Mutating a nanobody against an ArsR family regulator

The starting design was a nanobody that sat against a largely helical patch of an ArsR family transcriptional regulator from Actinomycetota, using all three CDR loops and part of its framework. Residues are numbered sequentially along each chain, without an antibody numbering scheme.

Target: MTTTVDDELWSAIGDPTRRRLLDLLLAEGFGTPTGLSDRLPISRQAVAKHLGVLDRAGLVRATPVGRERRYEVDEAQLARAVGQLDEVGRTWDARLARIKRIAEEIQRRKAD

Starting nanobody: QVQLVESGGGLVQSGDSLRLSCTASGRITDYLFVGWYRQAPGKRRELVADISIYGETMYADSVKGRFTISRDNTKDTVYLQMNSLKPEDTAVYYCNAYKSRRSGDYWGKGTQVTVSS

Folding the sequences together gives this model.
């Protein structure tokens, strides 16, 4: 039911600027492109573009406030996204364990 | 309330290095971001570099590759190593600690950096 967000979720959180925007929105409660750009080394236009990516991924929602759009974290969608990331994390734990075992086997063969 | 005390500013030549320090009266690991802003005459204050509570750093494009932010949590101190300084880096540099909208920002008094050509 919730799998349609997975690729967009990965793309959205893979960018360090977008992770910083989420951190700011969580600490501030909400933000506008103008206010958020004061704490970032990018333009208001670039902030708005990043917020659009987060919005399409379902991680934030926008409401109009005067001439601007106000963004906030969508807590329900964030909870769903956290669940998806936990599952990816378990898959990577298994992959990393297999890589470690392969590396240990290679080392054992060299000692032979 | 945290107090932030900057040091290390001064007058240098283009191409020189300086290291700024900011010592906090409280634990810097309580803050979401700790870092440096600068303000040149006639310009608005801009983020130079900061480090998040999670250890992620961010830099203005104009300083990437030349400036390095770091912190020492045991001394509650954040550093800005400024290499290959240019006249465009001339500004008052302010230490900043940010926690949340409710708590707001804490600012140092600033330290002047002047780079002559």
């Amino acid at each position: 039911m919730t799998t349609t967000v997975d690729d967009e979720l990965w793309s959205a959180i893979g960018d360090p600027t977008r992770r910083r925007l989420l951190d700011l929105l969580l600490a501030e409660g909400f933000g506008t492109p103008t206010g958020l750009s004061d704490r970032l080394p990018i333009s208001r236009q670039a902030v708005a573009k990043h917020l659009g990516v987060l919005d399409r991924a379902g991680l934030v929602r926008a409401t109009p406030v005067g001439r601007e759009r106000r963004y906030e974290v969508d807590e329900a969608q964030l909870a769903r996204a956290v669940g998806q990331l936990d599952e990816v994390g378990r898959t990577w734990d298994a992959r990393l364990a297999r890589i470690k075992r392969i590396a240990e086997e290679i080392q054992r063969r060299k000692a032979d | 309330q945290v107090q932030l005390v900057e040091s290390g500013g001064g007058l240098v030549q283009s191409g020189d290095s300086l290291r700024l320090s900011c010592t906090a009266s409280g634990r810097i690991t309580d803050y979401l971001f700790v870092g440096w802003y600068r303000q040149a005459p006639g310009k608005r204050r801009e983020l130079v570099a900061d480090i998040s509570i999670y250890g992620e750093t961010m830099y203005a494009d104009s300083v990437k590759g030349r400036f390095t932010i770091s912190r020492d949590n045991t001394k509650d101190t954040v550093y800005l190593q400024m290499n290959s300084l240019k006249p465009e880096d001339t500004a008052v540099y302010y230490c900043n600690a940010y926690k949340s909208r409710r708590s707001g920002d804490y600012w140092g008094k600033g330290t002047q950096v002047t780079v002559s050509s």

The binder's Phe33 lay against target Arg20 and Leu24, its Met58 against Arg20, Leu40 and Pro41, and its Tyr98 against Glu28 and Arg39. Salt bridges joined binder Arg44, Asp50, Glu56 and Asp105 to target Asp38, Arg20, Arg19 and Arg39, respectively. Each step mutated the parent sequence, the best nanobody so far, and was compared with it. Every structure, and every gain, loss or tie, was computed rather than measured.

The first step combined Phe33Tyr in CDR1 with Tyr59Gly in CDR2. Phe33 had rested on target Arg20 and Leu24, while Tyr59 only grazed Pro41. The variant was expected to be a stronger binder and became the parent sequence. Tyr33 kept the same partners. Binder Tyr37 and Asn96 gained hydrogen bonds to target Arg39, and binder Tyr98 reached Leu24, although some contacts with target Ala27 and Glu28 were lost. Better polar pairing around Arg39 may explain the gain, but neither mutation could be credited alone.

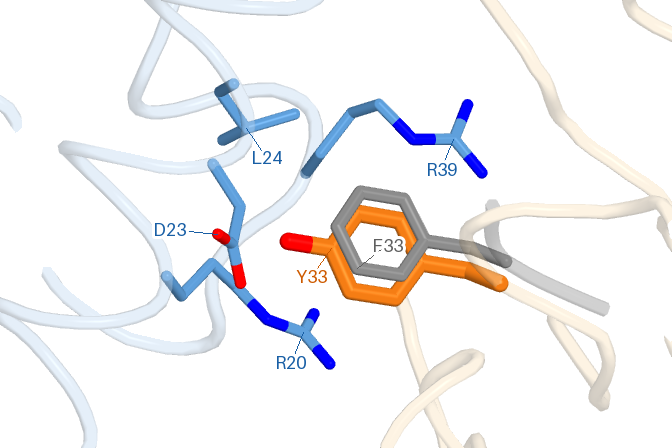
Phe33Tyr near target Arg20, Asp23, Leu24 and Arg39, with the old side chain gray, the new one orange and target residues blue. The close-ups each come from a single predicted structure, whose polar contacts are dashed; the description keeps to bonds found in a majority of the models.

Next came Tyr33Lys and, in CDR3, Asp105Gln. Tyr33 had covered target Arg20 and Leu24, and Asp105 had formed a salt bridge with Arg39. This nanobody was expected to be a much weaker binder, and it could not be placed reliably. Both mutations plausibly worked against the target's arginines, one bringing positive charge near Arg20 and the other removing the negative charge facing Arg39.

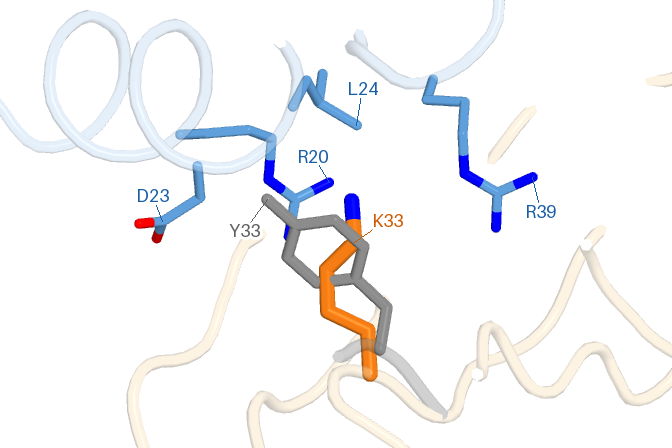
Tyr33Lys laid onto the parent's pose, with target Arg20, Asp23, Leu24 and Arg39.

The third step paired Glu56Val with Gly59Val in CDR2. Glu56 had bridged to target Arg19 while lying near the like-charged Asp23, and Gly59 had brushed Pro41. A far weaker binder was expected, and no dependable pose emerged. Valine cannot form a salt bridge, and its branched side chain may also have restricted the backbone where glycine had been.

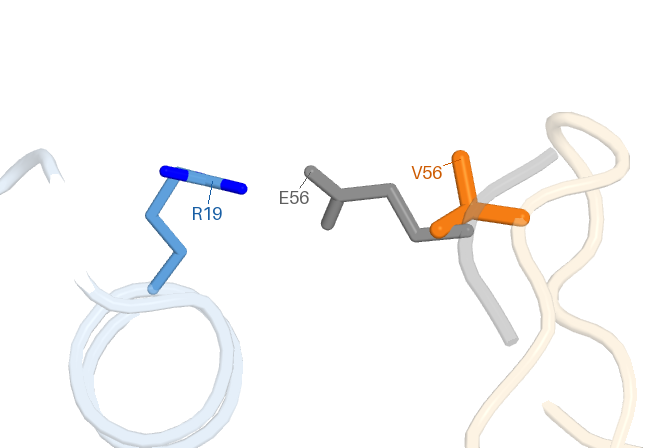
Glu56Val beside target Arg19.

Arg101Lys and Ser103Arg followed, both in CDR3. Arg101 had made a backbone hydrogen bond with target Glu28, whereas Ser103 had no lasting contact. The pair was expected to give a stronger binder, and both mutations entered the parent sequence. Lys101 kept the hydrogen bond and also nestled against Glu28, while Arg103 stayed off the target. Binder Glu56 no longer sat close to target Asp23. A closer fit at Glu28 and less repulsion could both have helped.

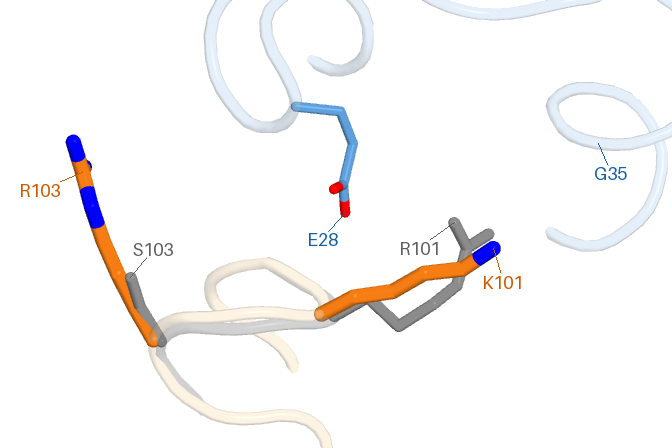
Arg101Lys and Ser103Arg, with target Glu28 and Gly35.

The fifth step introduced Glu56Lys and, in CDR3, Asn96Gln. By now Glu56 only skimmed target Arg19, while Asn96 hydrogen-bonded to Arg39. The result was expected to be a much weaker binder, with no reliable placement. Lysine may have been repelled by Arg19, and the longer glutamine may have misplaced the amide facing Arg39.

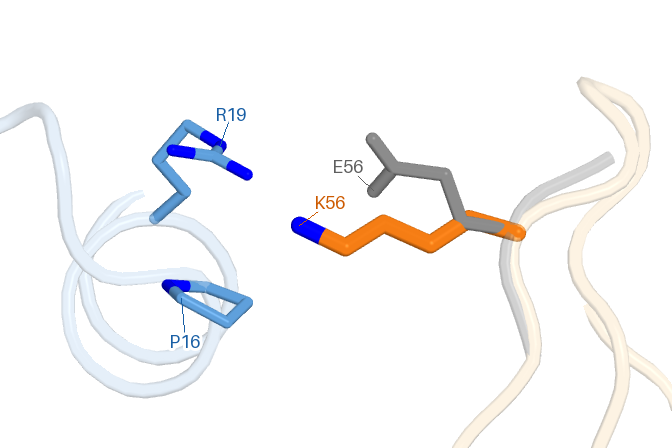
Glu56Lys laid onto the parent's pose, with target Pro16 and Arg19.

Tyr33Trp was then tried with Ser100Ile in CDR3. Tyr33 had lain on target Arg20 and Leu24, and Ser100 on Ala27. The expectation was a far weaker binder, whose position remained uncertain. Both replacements were bulkier, so crowding against the helix was a possible cause.

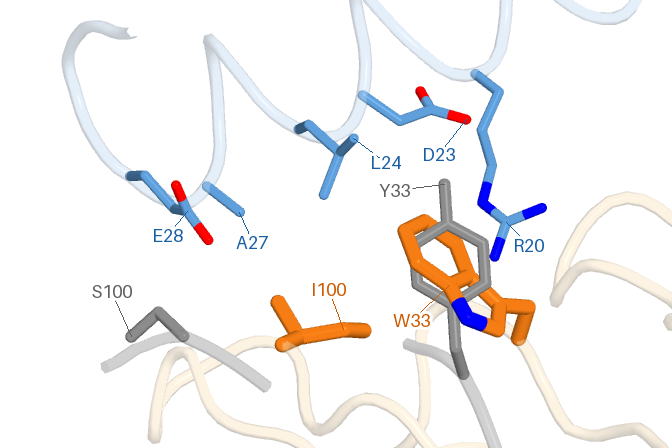
Tyr33Trp and Ser100Ile, with target Arg20, Asp23, Leu24, Ala27 and Glu28.

The seventh step joined Tyr54Arg in CDR2 to Ser100Tyr. Tyr54 had made glancing contact with target Asp23, and Ser100 had rested on Ala27. This variant was expected to be a much weaker binder. Arg54 found no steady partner, despite its opposite charge to Asp23. Tyr100 still met Ala27, but binder Lys101 lost its backbone hydrogen bond to target Glu28, suggesting that the loop had shifted.

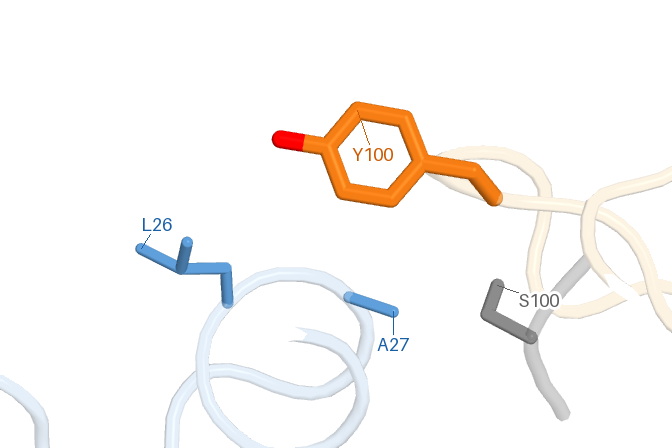
Ser100Tyr near target Leu26 and Ala27, with the old binder laid onto the new pose.

In the eighth step, Tyr98Gln accompanied Ser100Leu. Tyr98, in CDR3, had leaned on target Leu24 and Arg39 and hydrogen-bonded to Glu28, while Ser100 touched Ala27. A considerably weaker binder was expected, and its pose was unresolved. Glutamine can hydrogen-bond but lacks tyrosine's broad ring, which may have cost packing, and leucine may have crowded the loop.

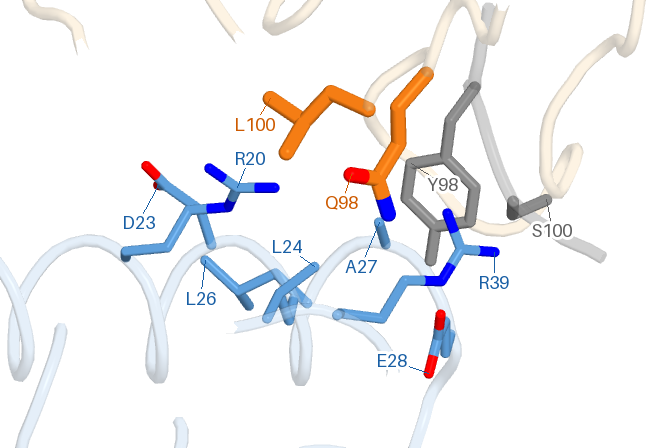
Tyr98Gln and Ser100Leu, with target residues including Leu24, Ala27, Glu28 and Arg39.

Tyr54Asp and Tyr98Leu came next, replacing a light touch on target Asp23 and the ring that reached Leu24, Glu28 and Arg39. Together they were expected to make a far weaker binder. Asp54 had no stable contact, and Leu98 lay against target Ala27 instead. Binder Tyr33 gained hydrogen bonds to target Arg20 and Asp23 but left Leu24, while binder Ser100 lost Ala27 and Lys101 lost its hydrogen bond to Glu28. The new bonds apparently could not compensate for the disturbed CDR3.

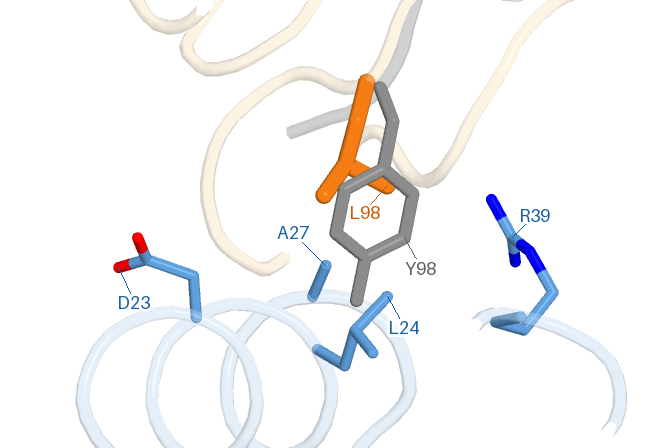
Tyr98Leu with target Asp23, Leu24, Ala27 and Arg39, the old binder laid onto the new pose.

The tenth step combined Tyr98Gln with Lys101His. Both old residues had hydrogen-bonded to target Glu28, with Tyr98 also covering Leu24 and Arg39. The nanobody was expected to be a much weaker binder and had no trustworthy pose. Losing the ring was again a plausible cause, though the shorter, mostly neutral histidine may also have suited Glu28 poorly.

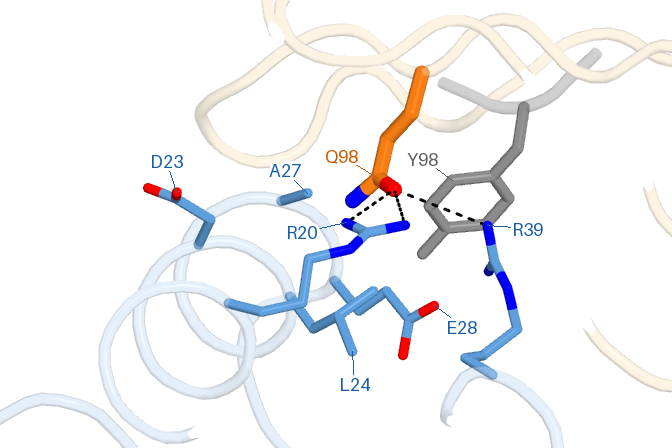
Tyr98Gln, with target residues including Leu24, Glu28 and Arg39.

Leu32Phe in CDR1 was then paired with Ser100Asp. Leu32 had just reached target Asp23 and Ala27, and Ser100 had sat against Ala27. The outcome was expected to be a far weaker binder. Phe32 settled on Ala27, and Asp100 lost steady contact. Binder Tyr98 traded packing on target Leu24 for Glu28, and binder Lys101 lost its hydrogen bond. An acid near target Glu28 may have been unfavorable, or the new ring may have displaced CDR3.

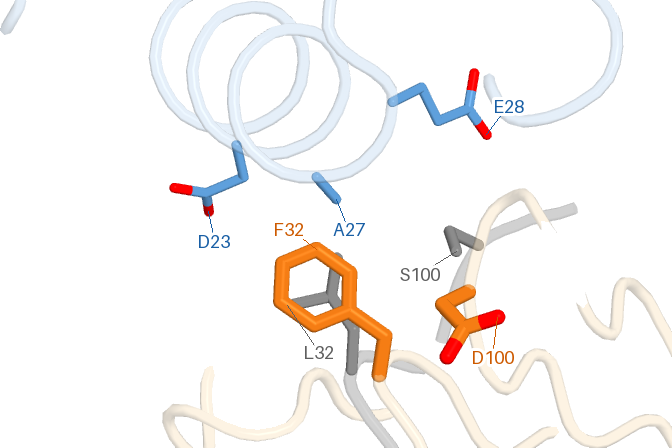
Leu32Phe and Ser100Asp, with target Asp23, Ala27 and Glu28.

The twelfth step made Tyr54Lys and Ser100Val, where the old residues had grazed target Asp23 and rested on Ala27, respectively. A much weaker binder was expected. Lys54 held no contact and Val100 scarcely reached Ala27. These small contact changes did not explain so large a drop.

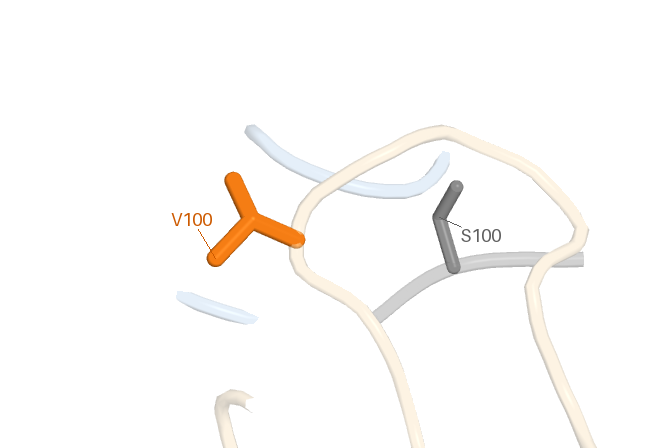
Ser100Val, with the old binder laid onto the new pose and no target residue close enough to draw.

Tyr33Gln and Lys101Leu followed, replacing the ring on target Arg20 and Leu24 and the lysine on Glu28. This design was expected to be a far weaker binder. Gln33 lay against Arg20 and hydrogen-bonded to it, and Leu101 kept both kinds of contact with Glu28. Binder Leu32, Tyr54 and Glu56 gained contacts, but positions 33 and 98 both left target Leu24, and binder Ser100 left Ala27. Losing aromatic cover on Leu24, or positive charge near Glu28, may have outweighed the gains.

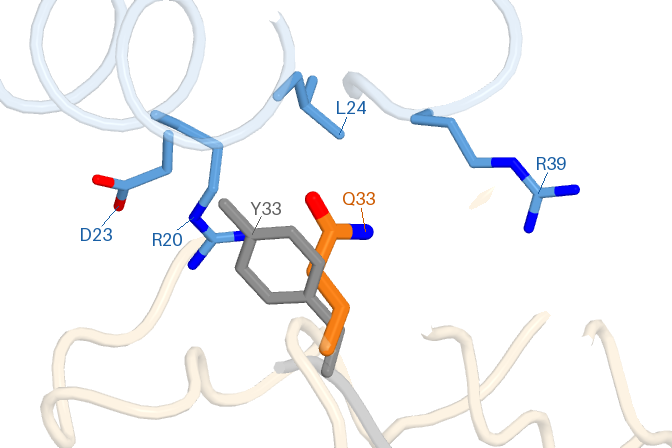
Tyr33Gln, with target Arg20, Asp23, Leu24 and Arg39.

The fourteenth step brought Tyr54His and Met58Trp into CDR2. Tyr54 had brushed target Asp23, and Met58 had fitted against Pro16, Arg20 and Pro41. The variant was expected to be a weaker binder. His54 hydrogen-bonded to Asp23, while Trp58 lay on Pro16, Thr17, Arg20 and Leu40 but left Pro41. The contacts did not clearly account for the decline, though flexible methionine may fit this surface better.

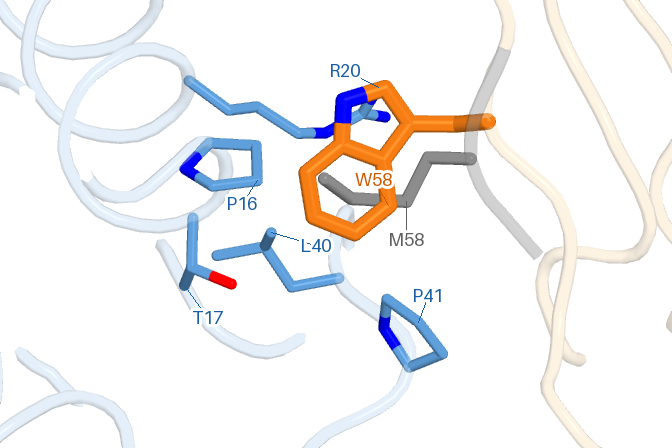
Met58Trp, with target Pro16, Thr17, Arg20, Leu40 and Pro41.

Thr57Ile and Gly59Tyr were then made in CDR2. Thr57 had no steady contact, and Gly59 only skimmed target Pro41. The result was expected to be about as strong a binder as the parent sequence, which was retained. Ile57 stayed clear of the target and Tyr59 was just as peripheral as glycine. This hinted that Tyr33 mattered more in the first step, although Ile57 clouded the comparison.

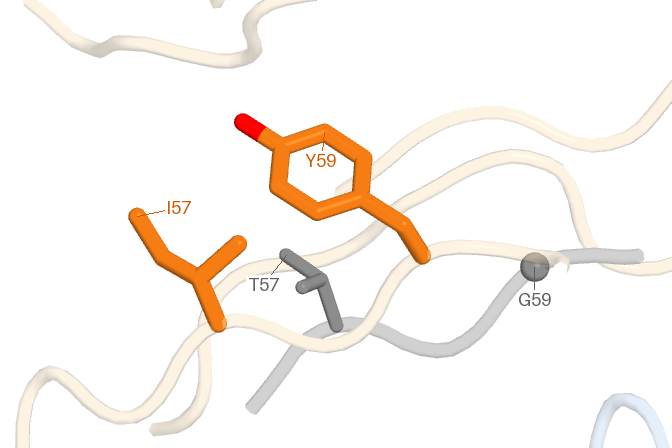
Gly59Tyr and Thr57Ile, with no target residue close enough to draw.

The sixteenth step combined Tyr54Phe and Tyr98Val. Tyr54 had lightly touched target Asp23, and Tyr98 had engaged Leu24, Glu28 and Arg39. A much weaker binder was expected, and it could not be positioned with confidence. Phenylalanine removed only a hydroxyl at the edge of the interface, so the likelier cause was valine, which lacks both tyrosine's reach and its hydrogen-bonding group.

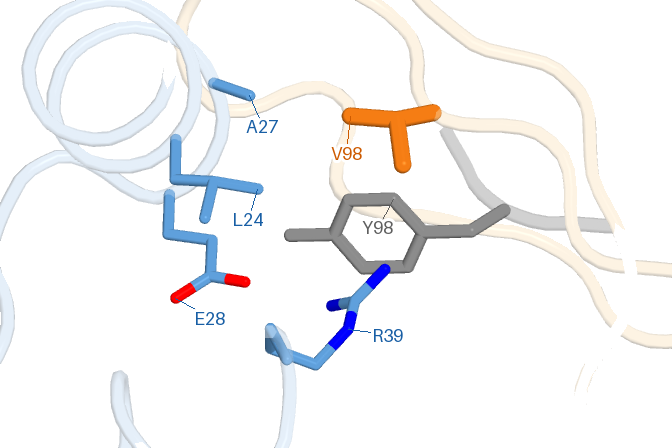
Tyr98Val, with target Leu24, Ala27, Glu28 and Arg39.

The best design overall came from the fourth step and carried Phe33Tyr, Tyr59Gly, Arg101Lys and Ser103Arg. It was expected to be a much stronger binder than the starting nanobody, and its interface was predicted with confidence.

Final nanobody: QVQLVESGGGLVQSGDSLRLSCTASGRITDYLYVGWYRQAPGKRRELVADISIYGETMGADSVKGRFTISRDNTKDTVYLQMNSLKPEDTAVYYCNAYKSKRRGDYWGKGTQVTVSS

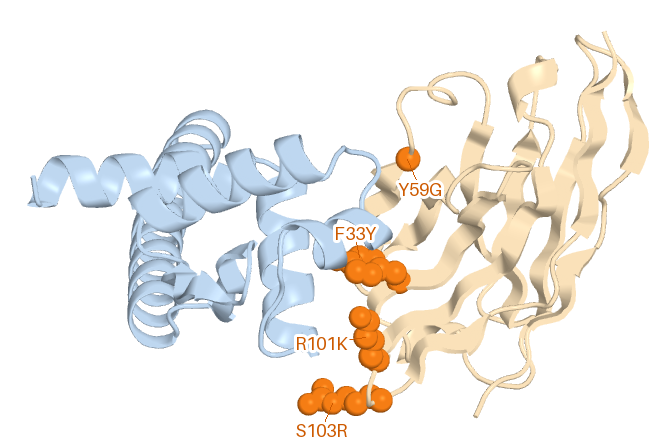
The final complex, with the target pale blue, the binder pale orange and side chains that differ from the start as orange spheres.

The predictions favored binder tyrosines at 33 and 98, both covering target Leu24, with the first also on Arg20 and the second reaching Glu28 and Arg39. The target's arginines were met by acidic and polar partners: binder Asp50 for Arg20, and Tyr37, Asn96 and Asp105 for Arg39. Binder Leu47 and Met58 supplied nonpolar packing around target Leu40 and Pro41, while a small Ser100 and a positive Lys101 suited target Ala27 and Glu28. Because mutations always came in pairs, these preferences remained inferences. The predictions argued against replacing either central tyrosine, enlarging position 100, removing the acids at 56 and 105, changing Tyr54 despite its light contact, or accepting new hydrogen bonds at the cost of packing on target Leu24.